User: What surface does this nanobody cover on its target, an auxin-responsive protein from Amborella trichopoda?

Target: MADMDDCLSSIEEPNKEQVFRSTKVFMKGQAIGRAVNLNILNSYDQLKDALEDKFQIWGELQNCNHKWVLLYIDHDGEMMIVGDDPWPEFRNIAKKILIYSREEVNRMMMPVDFGF

Starting nanobody: QVQLQESGGGLVQAGGSLRLSCAASGSISRNTSMGWYRQAPGKQRELVAVIFSRYIIYADSVKGRFTISRDNAKNTVYLQMDSLRPEDTAVYYCNALRFSVDNEHYWGQGTQVTVSS

Model: It covers a methionine-rich patch spanning the target's strand around M79 and helix around M109, with acidic E78, D84 and D85 nearby and a loop carrying P111 and F114. All structures and binding effects here are computed predictions, not measurements. Numbering is sequential along each chain, rather than by an antibody scheme.

User: Is the Y55G variant a stronger binder?

Model: No, it's predicted to be weaker. In CDR2, Y55 lies against target V69, I81, R102, V105 and M109 and hydrogen-bonds to N106. Glycine has no side chain to fill that space, which may be why no reliable pose emerges.

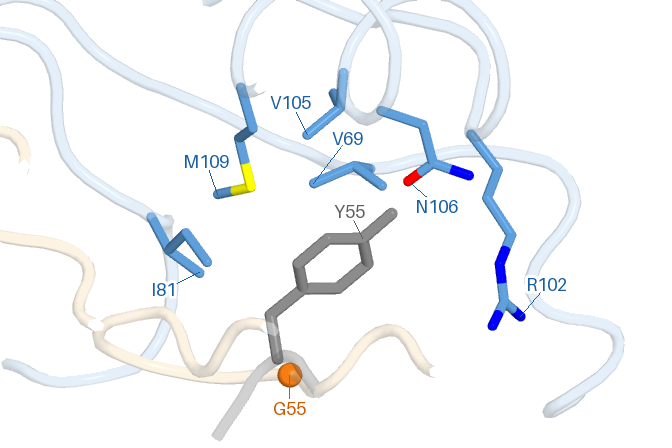
Y55G laid onto the earlier pose near I81 and N106, with the old side chain gray, the new residue orange and target residues blue. Only one of the repeated predictions is pictured each time, with dashes for its possible hydrogen bonds; the text counts only contacts that most of the models share.

User: How would R30V change engagement with the target?

Model: Predicted engagement is about unchanged. In CDR1, R30 touches target M80, hydrogen-bonds to Y72 and forms a salt bridge with D85. Valine only grazes M80, so those polar links seem dispensable here.

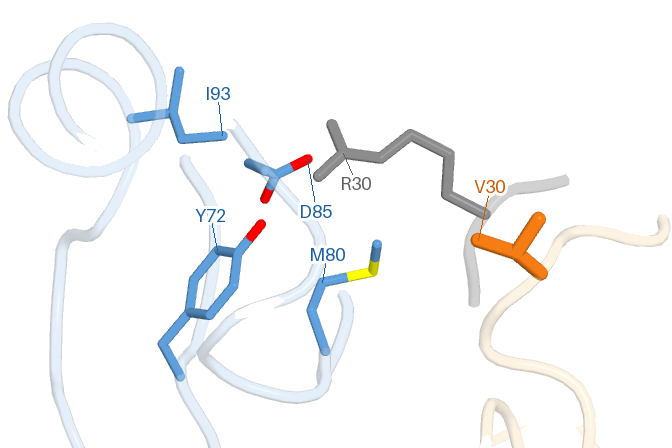
R30V near target Y72, M80 and D85.

User: Would you keep the R54K/Y55S variant or drop it?

Model: Drop it; predicted binding suffers badly, with no dependable pose. In CDR2, R54 had touched target G83, hydrogen-bonded to V82's backbone and paired with D84. Lysine keeps the charge, while serine gives up Y55's ring. Losing the ring could be enough, but this pair doesn't separate the changes.

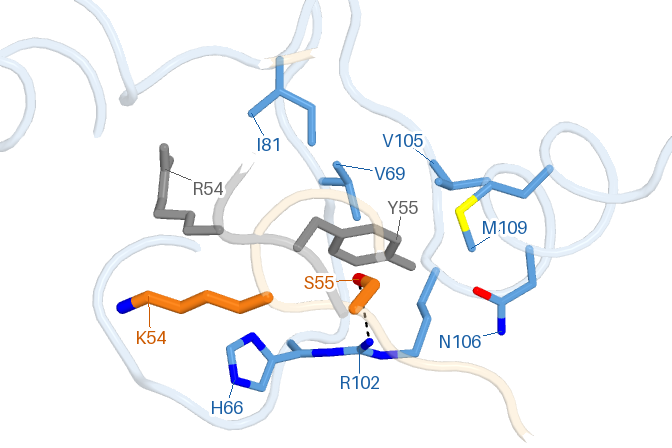
R54K/Y55S with target V69, I81, R102 and N106.

User: Does R54F make a better or a worse binder?

Model: A better one, by prediction. Phenylalanine gives up the salt bridge and hydrogen bond to rest against target I81, G83 and D84. Covering nonpolar surface may be worth more here than pairing charges. The working design now carries R54F.

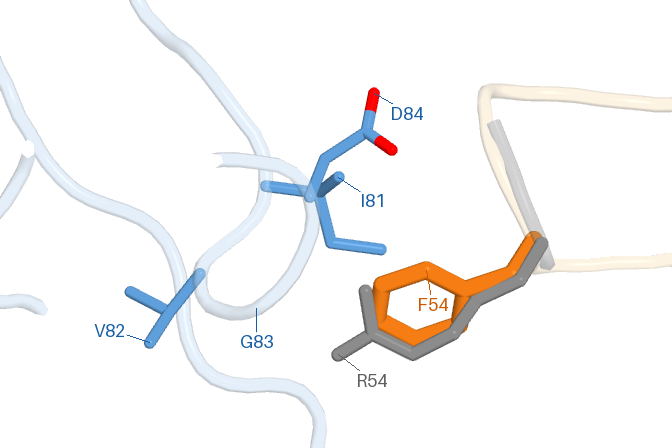
R54F beside target I81, G83 and D84.

User: Is the R30K variant stronger?

Model: No, it's expected to bind about as well. Lysine keeps the salt bridge to target D85 but loses arginine's contacts with Y72, M80 and D84, which apparently add little. R30 stays.

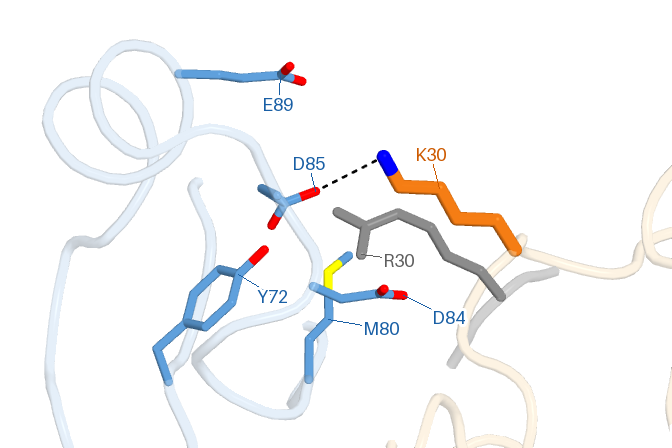
R30K near target M80, D84 and D85.

User: What would S100G do to engagement?

Model: It strengthens modelled engagement, and joins the working design. This CDR3 serine only brushes target M79; glycine brushes M79 and M108. Elsewhere, binder S33 gains a hydrogen bond to target M109's backbone and binder S53 reaches target I81, while Y55 loses its bond to target N106. Glycine's flexibility may let the loops settle differently.

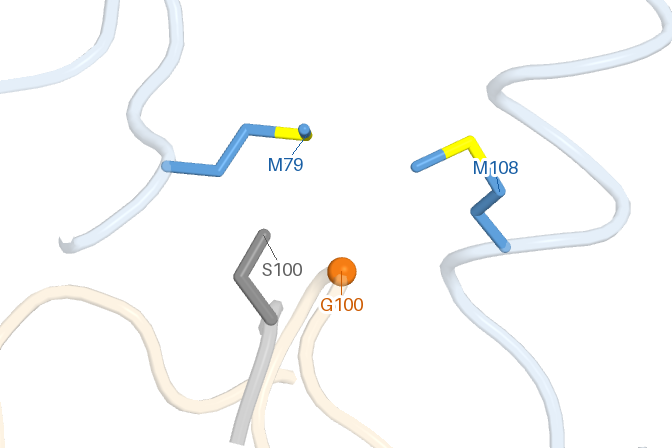
S100G beside target M79 and M108.

User: Would you keep or drop H105N?

Model: Either way; predicted binding hardly shifts. H105, in CDR3, has no lasting contact in the working design. Asparagine hydrogen-bonds to target D113, but binder S33 loses its hold on target M109, perhaps offsetting that. H105 stays.

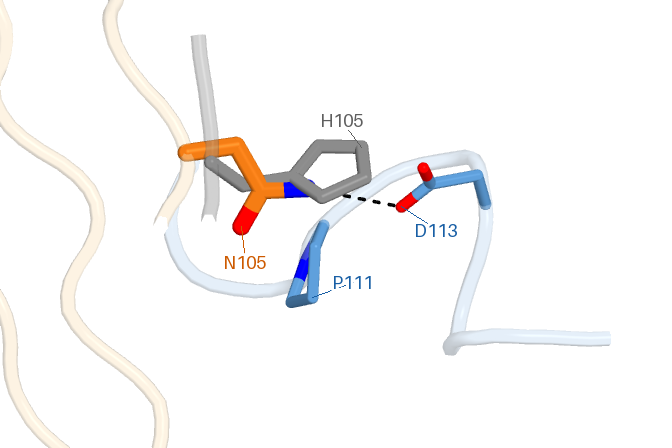
H105N near target P111 and D113.

User: Is the binder better or worse with F52I?

Model: Neither; it's predicted to be comparable. In CDR2, F52 touches target I81 and M109, while isoleucine reaches only M109. A smaller hydrophobic side chain seems adequate, but F52 stays.

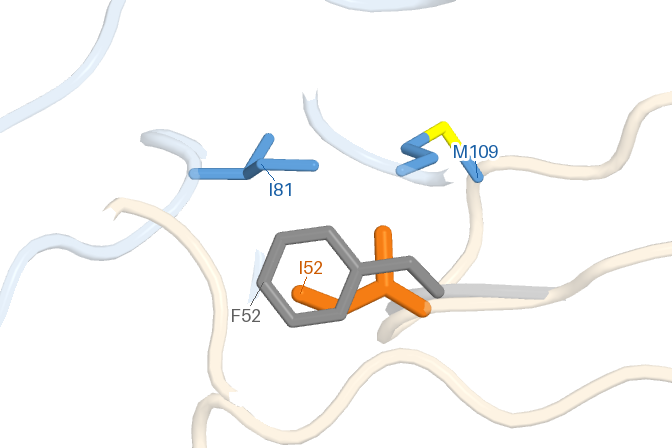
F52I beside target I81 and M109.

User: Does the N103L variant bind more strongly?

Model: No, the prediction is weaker binding. Neither residue at this CDR3 position holds a steady target contact. The pose shifts and binder S53 leaves target I81, so the effect may be indirect; the contacts don't settle why.

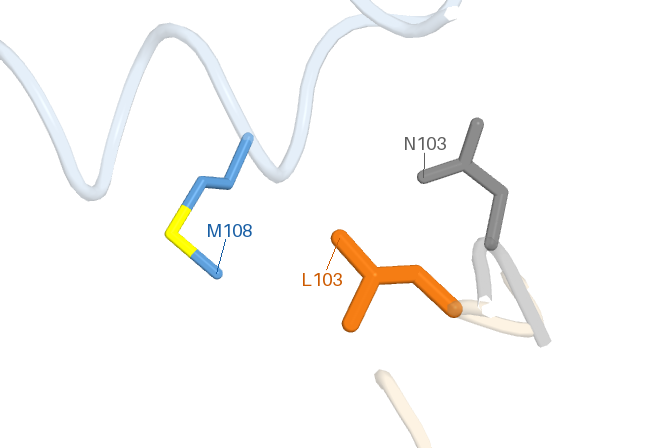
N103L near target M108, with the old binder laid onto the new pose.

User: How would S33M/I57H affect engagement?

Model: It greatly weakens predicted engagement. In CDR1, methionine touches target V105 and M109 but loses serine's hydrogen bond to M109's backbone. In CDR2, histidine trades isoleucine's contact with target M109 for R102 and a hydrogen bond to N106. The pose shifts, possibly from crowding, and neither change can be blamed alone.

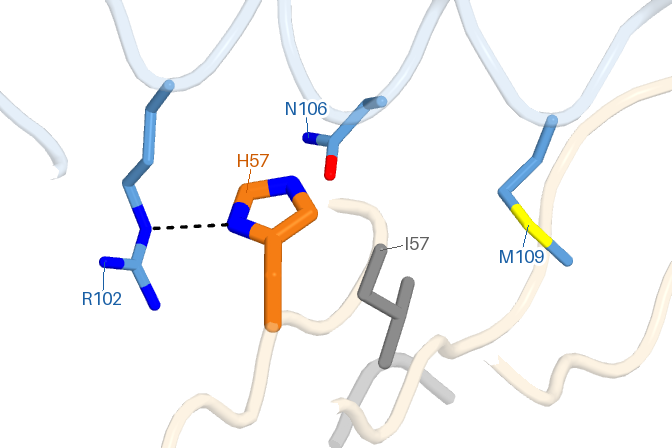
I57H near target R102, N106 and M109.

User: Is F99R one to keep or drop?

Model: Drop it; computed binding suffers. In CDR3, F99 nestles among target L71, M79, V105, M108 and M109. Arginine touches M109 and hydrogen-bonds to M108's backbone but loses the rest. A charged group probably suits this greasy hollow poorly.

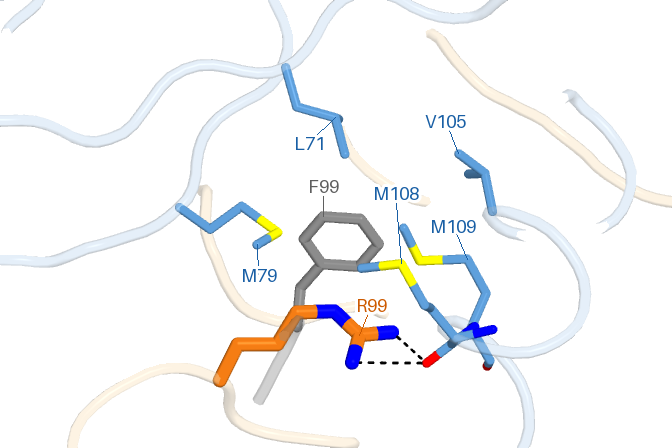
F99R among target L71, M79, M108 and M109.

User: Would R30I make the binder better or worse?

Model: Much worse, in the prediction. Isoleucine keeps the contact with target M80 but loses the D85 salt bridge, and binder S33 and N95 lose target M109 and P111, respectively. Valine also lacked the charge and was tolerated, though in the starting design, so the contacts don't fully explain this.

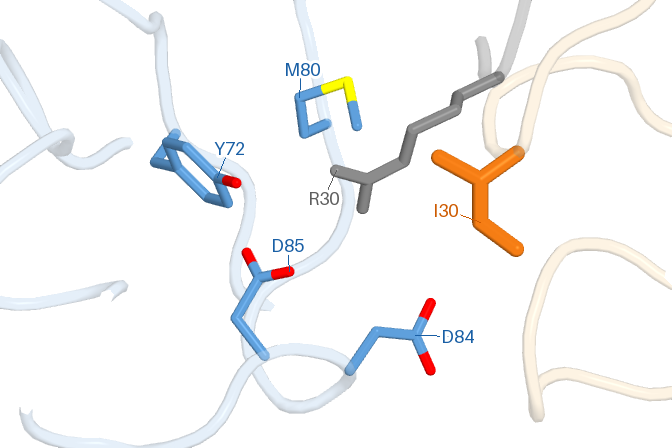
R30I near target M80 and D85.

User: Is the Y55F variant a stronger binder?

Model: No, it's predicted to be far weaker, with no trustworthy pose. Y55 lies against target V69, I81, R102 and M109, and phenylalanine removes only its hydroxyl. That group seems important, though its bond to target N106 is absent from the working design, leaving the reason unclear.

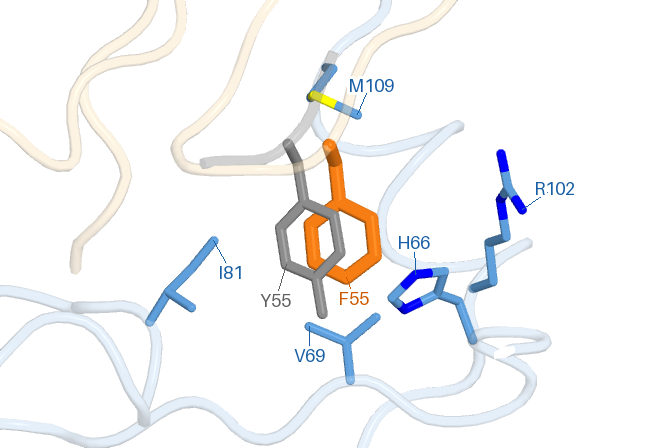
Y55F near target V69, I81 and R102.

User: How would N103D change engagement?

Model: Modelled engagement stays about level. Like asparagine, aspartate makes no lasting target contact. Its similar size and polarity may preserve the loop's shape better than leucine does. N103 stays.

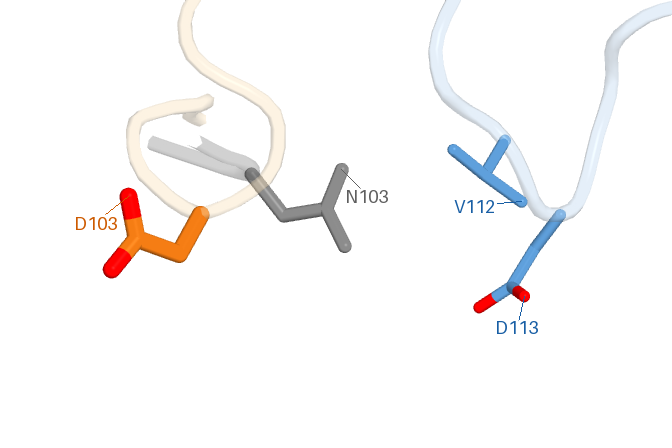
N103D near target V112 and D113.

User: Would you keep the F52D variant?

Model: No; predicted binding falls sharply, and no reliable pose is found. Aspartate replaces the ring against target I81 and M109 with a charge, which is probably costly to bury.

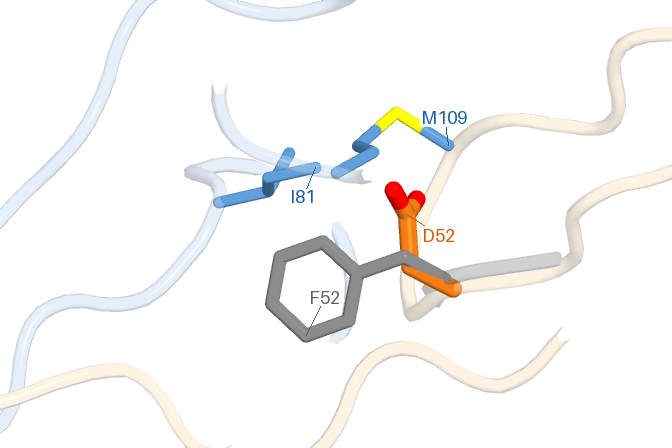
F52D laid onto the earlier pose beside target I81 and M109.

User: Does S53I give a better or a worse binder?

Model: A far worse one is predicted, without a convincing pose. In CDR2, S53 touches target I81 and hydrogen-bonds to D84. Isoleucine cannot make that bond and may also be too bulky.

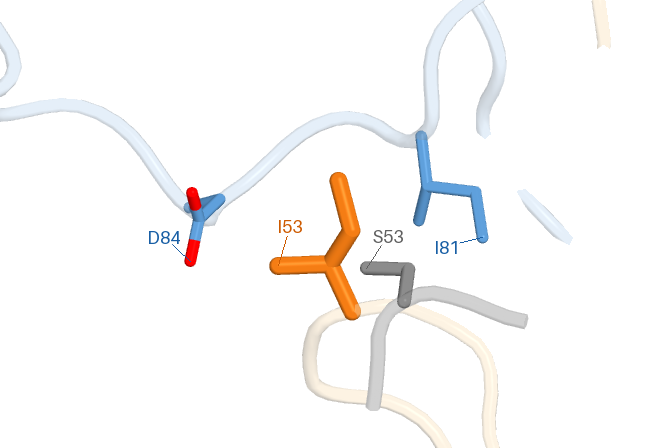
S53I beside target I81 and D84.

User: Is the V50G variant stronger?

Model: No, it's expected to bind comparably. This CDR2 valine rests on target M109, which glycine only skims. Binder F99 gains a backbone hydrogen bond with target M79, possibly compensating. V50 stays.

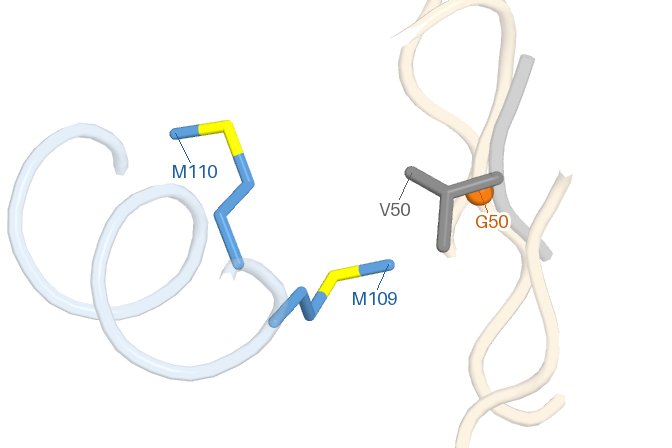
V50G near target M109 and M110.

User: How would F52W/H105N change engagement?

Model: It strengthens predicted engagement, and both changes are kept. Tryptophan retains target I81 and M109 and adds L71, M79, M80, V105 and M108, while N105 only grazes target P111. Binder F99 loses target L71 but gains a backbone hydrogen bond with M79. Since H105N alone made little difference, the larger ring bridging strand and helix probably drives the gain.

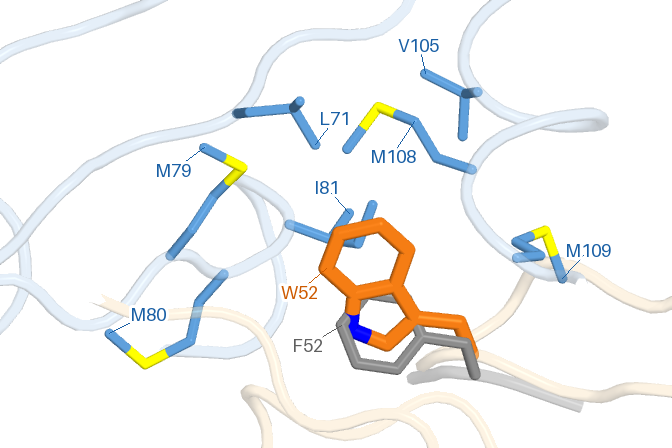
F52W among target L71, M79, I81, M108 and M109.

User: Which design comes out best, and what does this target want?

Model: The F52W/R54F/S100G/H105N design has a confidently modelled interface and is predicted to bind far better than the start.

Final nanobody: QVQLQESGGGLVQAGGSLRLSCAASGSISRNTSMGWYRQAPGKQRELVAVIWSFYIIYADSVKGRFTISRDNAKNTVYLQMDSLRPEDTAVYYCNALRFGVDNENYWGQGTQVTVSS

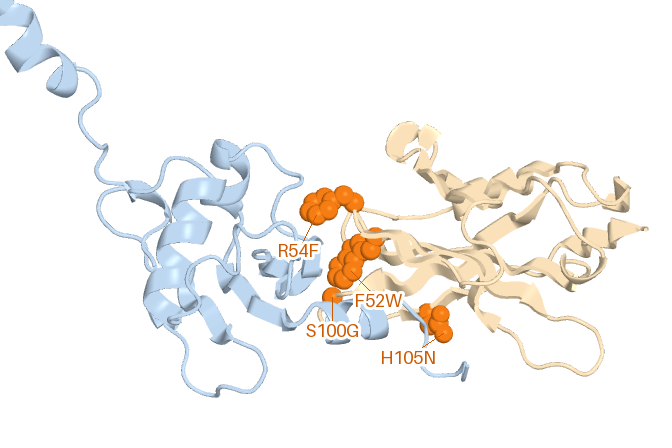
The final complex, target pale blue and binder pale orange, with changed side chains as orange spheres.

The predictions favor hydrophobic coverage of the target's strand and helix, especially I81, M108 and M109. On the binder, that means a large aromatic at 52, phenylalanine at 54 and 99, and tyrosine specifically at 55. They also favor small, polar S53 beside target D84 and flexible glycine at 100. Binder Y37, R45 and W107 cover the target's P111 and F114 loop, and R98 pairs with target E78, though these go untested.

Binder positions 50 and 105 tolerate the changes tried, and 103 seems to prefer a small polar residue. Arginine or lysine looks safest at 30. The predictions argue against aspartate at 52, arginine at 99, isoleucine at 30 or 53, leucine at 103, replacing Y55, and combining S33M with I57H.